The target is a bacterial cysteine-rich CPCC domain-containing protein, possibly just one domain of it. The binder is an antibody Fv, with its heavy and light chains each numbered sequentially.

Target sequence: MRKLFRKNNTKLRCPCCNYKTLKEFGNYDICPVCFWEDDGVVDLDIISGPNHISLRQAQRNFMMFGGCDEHALSFVRKPKANEY

Starting design: VH: EVQLVESGPALVKPTQTLTLTCSFSGFSLDDRYVSLSWIRQPPGKALEWLALIGSMIGEDYITYSSSLKTRLTISKDTSKSQVVLTMTNMDPVDTATYYCARKGRNEYFYNFALDLWGRGTLVTVSS VL: QPVLTQPPSASGTPGQRVTISCSGSSSNIGKFSVSWYQQVPGTAPKLLIYGNDERPSGVPDRFSGSKSATSASLAISGLQSEDEADYYCAAVDLSDEITLVFGGGTKLTVL

The two are predicted to dock like this:
Amino acid sequence: MRKLFRKNNTKLRCPCCNYKTLKEFGNYDICPVCFWEDDGVVDLDIISGPNHISLRQAQRNFMMFGGCDEHALSFVRKPKANEY
Amino acid sequence: EVQLVESGPALVKPTQTLTLTCSFSGFSLDDRYVSLSWIRQPPGKALEWLALIGSMIGEDYITYSSSLKTRLTISKDTSKSQVVLTMTNMDPVDTATYYCARKGRNEYFYNFALDLWGRGTLVTVSS
Amino acid sequence: QPVLTQPPSASGTPGQRVTISCSGSSSNIGKFSVSWYQQVPGTAPKLLIYGNDERPSGVPDRFSGSKSATSASLAISGLQSEDEADYYCAAVDLSDEITLVFGGGTKLTVL
Repeated sequence: MRKLFRKNNTKLRCPCCNYKTLKEFGNYDICPVCFWEDDGVVDLDIISGPNHISLRQAQRNFMMFGGCDEHALSFVRKPKANEY
Repeated sequence: EVQLVESGPALVKPTQTLTLTCSFSGFSLDDRYVSLSWIRQPPGKALEWLALIGSMIGEDYITYSSSLKTRLTISKDTSKSQVVLTMTNMDPVDTATYYCARKGRNEYFYNFALDLWGRGTLVTVSS
Repeated sequence: QPVLTQPPSASGTPGQRVTISCSGSSSNIGKFSVSWYQQVPGTAPKLLIYGNDERPSGVPDRFSGSKSATSASLAISGLQSEDEADYYCAAVDLSDEITLVFGGGTKLTVL
């Protein structure tokens, strides 16, 4: 049974910041790097319910100040080496 | 090696359109954490940020100085590793050294900062 | 008019500590980190401080930064003659569309 616990878990890329932080897509998990809550929306212009902004706006925010929105900045962290 | 080199005309007549090229090497602008800005500095005066371009999924991310946005267009040419700035309706007050500068990828990428600068190119606007 | 306000000049003697202020607003320094740039006359600017108080590799630890509310400060301890330069603060601004703004610059003279 030991080899069943040695799988390499490759996380999925967050649609906002593109770091490998999500276990699965569309499960309302929060990206620890940019604080985007992954509701499964991939359309750039749909307003995300949990985030209250579009993915396009969140990507622009991340490019300029490192979080999905300004309130995220109190919670975000640097990406880990294995999240690049 | 990582480099930025600005090029363009040294002399432009009033009303003409200025075209500046930033040629870069040693990094990719397709990296979503990297962006390029244009900044100008009139002789003896302060730095003024003009425009930024970076990459997003399916499009470029672009933002302009609020006061100059109607005169500015920024684009990238990935086949040549170049970023191009155009500025319309040049006037003698636009005489300045124009810099290309990079926000690079590093462990501190979410603290916006211009970590690499070209040496600049002087553009004089005069009859 | 620059969005961020700096004193136009500062001075000190070798070995002293000098501070340079940068005043902004809730739409820039109040929300986002500050970076500082050194420009020796005749040269391009160089990144000196990012993230309010972080030094890139190769910048001496006598340079330090801080931020409080909507203002930032650059401090230079152990002042040296080669520190004679112009110093600029910068920050992201979100008063309208997202932009980058610079301070007006401070000319530091080493007496």

The site on the target centres on a helix running from R56 to F65, which offers charged and polar side chains followed by the greasy stretch F62, M63, M64 and F65. Around it lie the cysteine-rich loop C14 to Y19, L44, helical residues E70 and L73, and a loop carrying R77, K78 and P79. All structures and outcomes here are model predictions, and none has been checked by experiment. Each mutant is made from, and compared with, the best design so far, called the incumbent.

Q: Is predicted binding better after heavy L52Q with heavy F112W, or not?

A: Not. It is predicted to be worse, so the starting design remains the incumbent. Heavy L52 in CDR-H2 and F112 in CDR-H3 both rest against target M64. W112 keeps that contact, but Q52 hardly reaches it. A polar amide may suit methionine less well than leucine does, though the bulkier tryptophan could also be responsible.

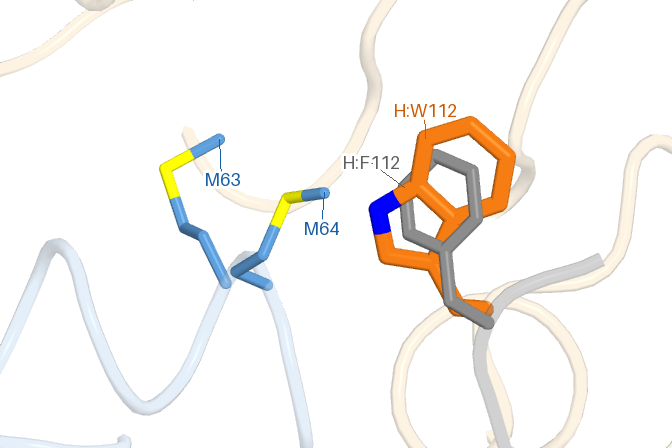
Heavy F112W beside target M63 and M64, with the old side chain gray, the new one orange and target residues blue. These views use one predicted model apiece and draw its polar contacts as dashes; the text goes by what most predictions agree on, which may be fewer bonds.

Q: Is the heavy Y33T mutant expected to keep, gain or lose binding?

A: It is likely to keep it, and the incumbent stays. In CDR-H1, Y33 hydrogen-bonds to the backbone of target C17 and lies against Y19 and F62. The smaller threonine retains only the Y19 contact, which suggests that the others are dispensable.

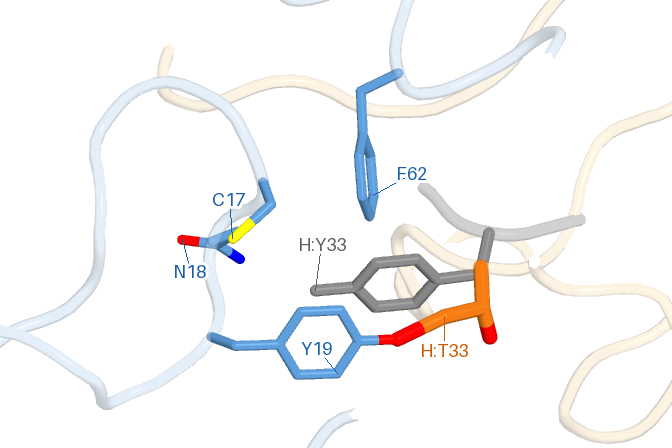
Heavy Y33T with target C17, N18, Y19 and F62.

Q: Should I expect heavy Y33D to boost binding?

A: No, expect about the same, so Y33 stays. Aspartate gives up the tyrosine's hydrogen bond and packing and only grazes target Y19 and Y84, while heavy E59 picks up target L44. With both replacements tolerated, the aromatic ring seems to contribute less than its contacts imply.

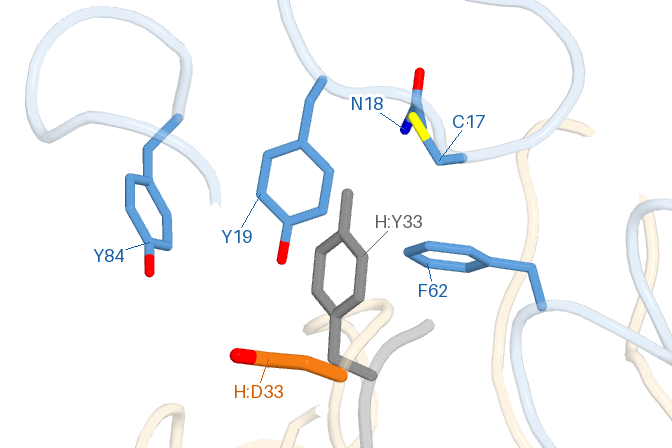
Heavy Y33D with target C17, Y19, F62 and Y84.

Q: What is the predicted impact of heavy M56N with light I98T on binding strength?

A: Predicted strength is essentially unaffected, and neither change is kept. In CDR-H2, M56 lies against target Q59 and R60, whereas asparagine only brushes Q59. In CDR-L3, I98 sits against target N61 and M64. Threonine keeps M64, adds F65 and hydrogen-bonds to Q57 and N61. A gain on one chain may offset a loss on the other, or both may be neutral.

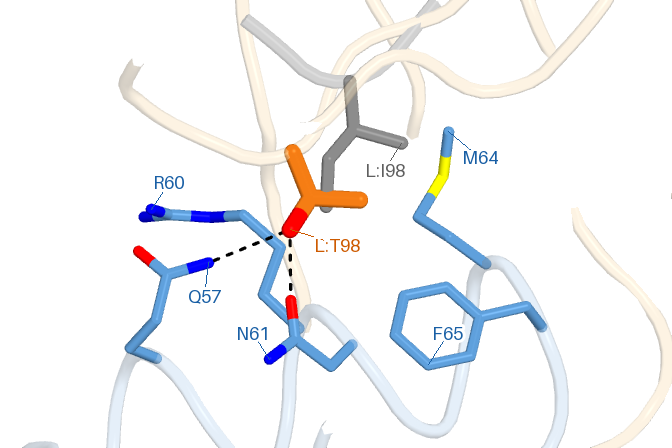
Light I98T with target Q57, N61, M64 and F65.

Q: Does the heavy F109Y mutant gain or lose predicted affinity against the incumbent?

A: Neither; predicted affinity is conserved, and F109 stays. This CDR-H3 ring nestles among target Y19, V33, F62 and P79. With a hydroxyl added, it holds only P79. The contacts do not explain why that costs so little.

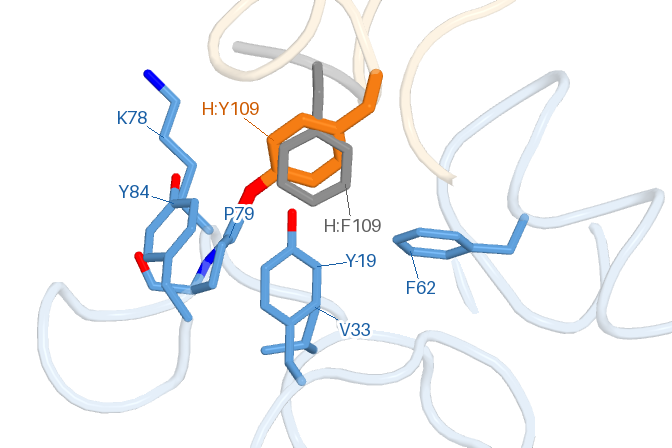
Heavy F109Y with target Y19, V33, F62 and P79.

Q: Would the heavy V34I mutant be expected to bind better or worse than the incumbent?

A: Neither; the prediction is about the same, and the change is dropped. Valine and isoleucine alike make only glancing contact with target M63 from this CDR-H1 position, so the extra carbon apparently finds nothing to grip.

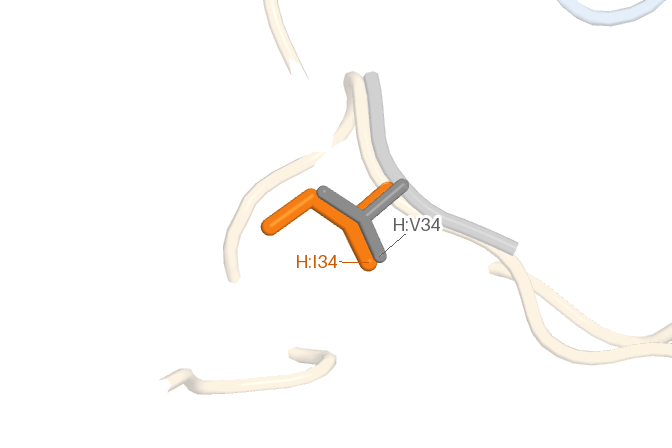
Heavy V34I, with no target residue near enough to be drawn.

Q: Is modelled binding better after heavy G58N, or not?

A: Better, yes, in the model, and this mutant becomes the incumbent. G58 in CDR-H2 has no lasting contact with the target. Asparagine just reaches target L44, and nearby heavy M56 now meets target M63. So faint a direct contact hardly explains the gain; replacing a flexible glycine may instead help settle the loop.

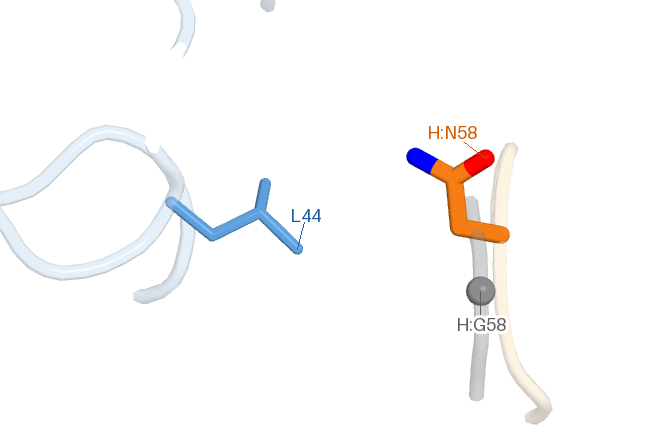
Heavy G58N near target L44.

Q: With heavy Y110E and light I98F, is the mutant expected to keep, gain or lose binding?

A: It is likely to lose a great deal, and both changes are discarded. In CDR-H3, Y110 lies along target G66, V76, R77 and K78 and hydrogen-bonds to the backbone of R77 and K78. Glutamate merely skims F65 and G66, forming no salt bridge with those basic neighbours. Light F98 keeps target M64 and trades N61 for F65, while heavy L52, M56 and R105 lose contacts. The missing tyrosine is the likelier cause, but neither change is tested alone.

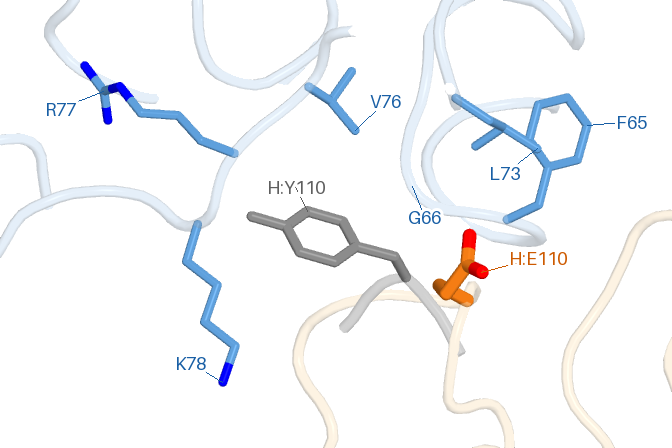
Heavy Y110E with target F65, G66, V76, R77 and K78.

Q: Should I expect a boost in binding from light T99V?

A: No, expect no real difference, and the incumbent holds. Threonine and valine are similar in shape, and each sits at the fringe of target M64. Losing the hydroxyl seems to matter little at this edge of CDR-L3.

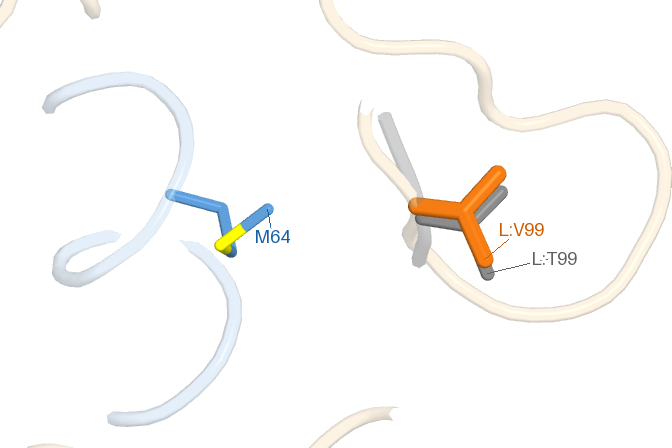
Light T99V near target M64.

Q: How does heavy G54H affect computed binding strength?

A: Computed strength is about the same, so the change is not kept. G54 in CDR-H2 scarcely meets target M63, whereas histidine settles against it, and heavy N58 closes on target L44. Added contact evidently does not guarantee a gain, perhaps because fitting a large polar ring here has its own cost.

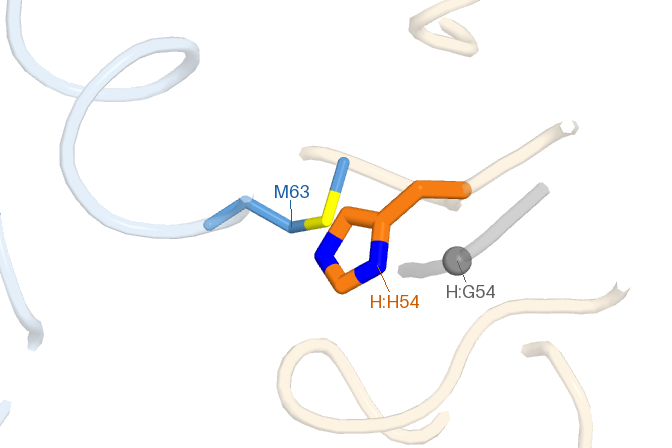
Heavy G54H beside target M63.

Q: Does the mutant with heavy G54A and light L94N gain or lose predicted affinity against the incumbent?

A: It gains predicted affinity and becomes the incumbent, carrying both changes along with heavy G58N. Alanine reaches target M63 with just a methyl group. In CDR-L3, L94 only grazes target E70, while asparagine hydrogen-bonds to it, a natural pairing of amide and carboxylate. Histidine at heavy 54 also reaches M63 without benefit, so the gain may come from the hydrogen bond, alanine's compact fit or both.

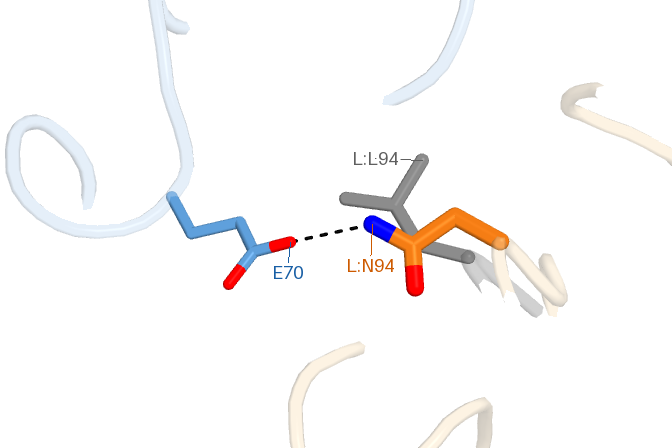
Light L94N beside target E70.

Q: Is the heavy I57T mutant predicted to hold the target more tightly or more loosely than the incumbent does?

A: Neither; predicted binding is about level, and I57 stays. This CDR-H2 isoleucine leans on target N18 and Q59, while threonine meets L44 instead. Heavy R32 takes up Q59 and hydrogen-bonds to the backbone of target P15, so neighbours may compensate.

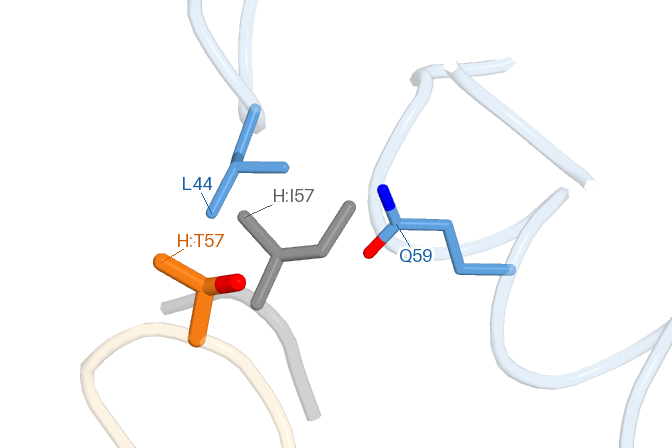
Heavy I57T with target L44 and Q59, the old binder overlaid on the new pose.

Q: Is predicted binding better after heavy F109Y with heavy F112Y, or not?

A: Not better; it is predicted to be unchanged, and both phenylalanines stay. Y109 leaves target F62, keeps P79, and gains packing and a backbone hydrogen bond at K78. Y112 rests on target M64 just as F112 does. Both positions appear to accept either ring, in line with F109Y alone.

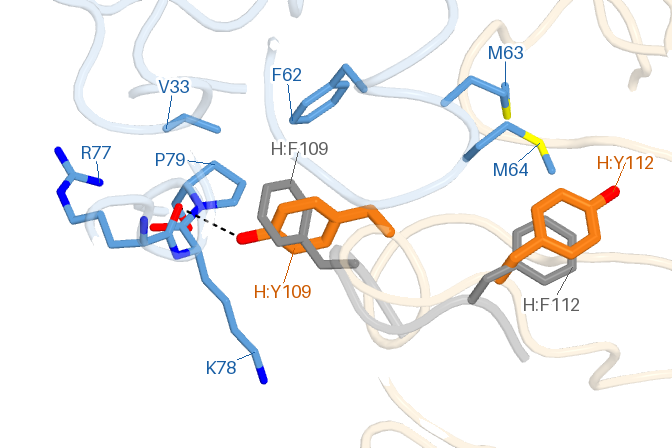
Heavy F109Y and F112Y with target F62, M64, K78 and P79.

Q: Is the mutant with heavy R32K and heavy Y61H expected to keep, gain or lose binding?

A: It is likely to lose binding, so the incumbent stands. In CDR-H1, R32 packs against and hydrogen-bonds to target N18; lysine touches N18 and Y19 but loses the bond. In CDR-H2, Y61 spans target R60 and M64, while the smaller histidine keeps R60 and exchanges M64 for M63. Heavy L52 also loses M64, and heavy E59 loses its salt bridge to R60. A looser hold on the helix may explain the decline, but the blame cannot be divided.

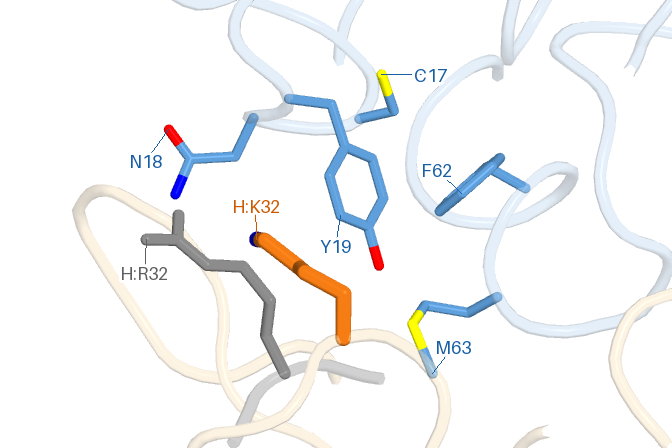
Heavy R32K with target C17, N18 and Y19.

Q: Should I expect heavy M56L to boost binding?

A: Yes, a boost is likely, and this mutant becomes the incumbent. Leucine covers the same target residues as methionine, Q59, R60 and M63, and heavy K103 now reaches M63 too. The branched, less flexible side chain may fit this hydrophobic patch more economically, though the contacts alone do not show that.

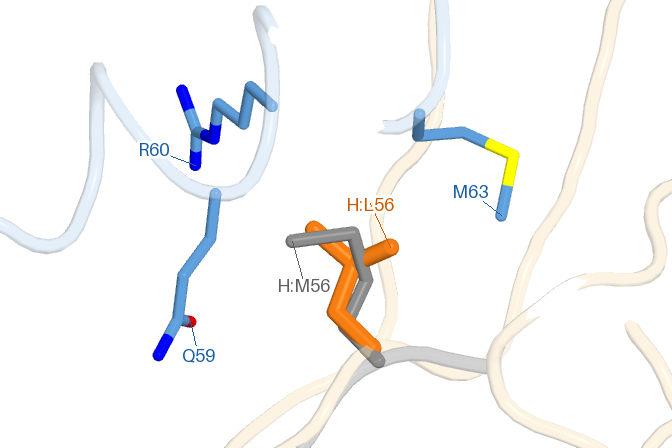
Heavy M56L against target Q59, R60 and M63.

The best design overall carries heavy G54A, M56L and G58N with light L94N. It is predicted to bind far better than the starting design, and its modelled interface is a confident one.

Final design: VH: EVQLVESGPALVKPTQTLTLTCSFSGFSLDDRYVSLSWIRQPPGKALEWLALIASLINEDYITYSSSLKTRLTISKDTSKSQVVLTMTNMDPVDTATYYCARKGRNEYFYNFALDLWGRGTLVTVSS VL: QPVLTQPPSASGTPGQRVTISCSGSSSNIGKFSVSWYQQVPGTAPKLLIYGNDERPSGVPDRFSGSKSATSASLAISGLQSEDEADYYCAAVDNSDEITLVFGGGTKLTVL

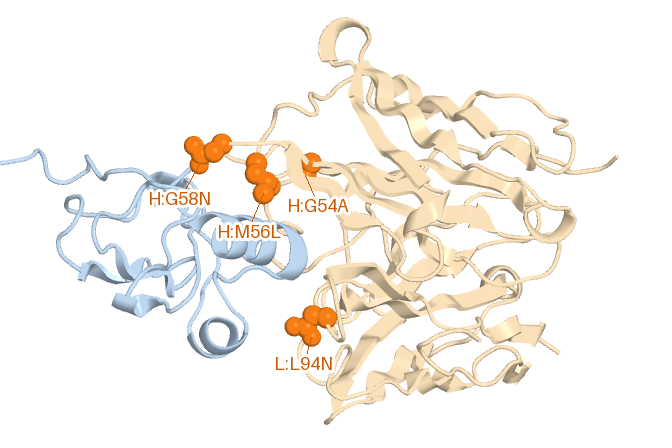
The whole final complex, with the target pale blue, the binder pale orange and side chains that differ from the start as orange spheres.

The predictions favor hydrophobic cover for the target's helix. Heavy L52, Y61 and F112 and light I98 surround target M64, while heavy A54 and L56 meet M63. Leucine at heavy 56 and asparagine at heavy 58 each help as single changes; in the final model, N58 touches target L44 and hydrogen-bonds to Q59.

Around that core, the favored design matches polar groups. Heavy E59 pairs with target R56 and R60, and light K31 and N94 engage target E70. Heavy Y110 supplies an aromatic ring and hydrogen bonding along the target's R77 and K78 backbone. Heavy 33, 34, 57 and 109 and light 99 tolerate the replacements tried.

Above all, the predictions argue against heavy Y110E with light I98F, and also against heavy L52Q with F112W and heavy R32K with Y61H, though each warning applies to the pair. They favor preserving the packing around target M64 and the tyrosine at heavy 110, then refining the fit with modest side chains, since extra contact alone does not reliably help.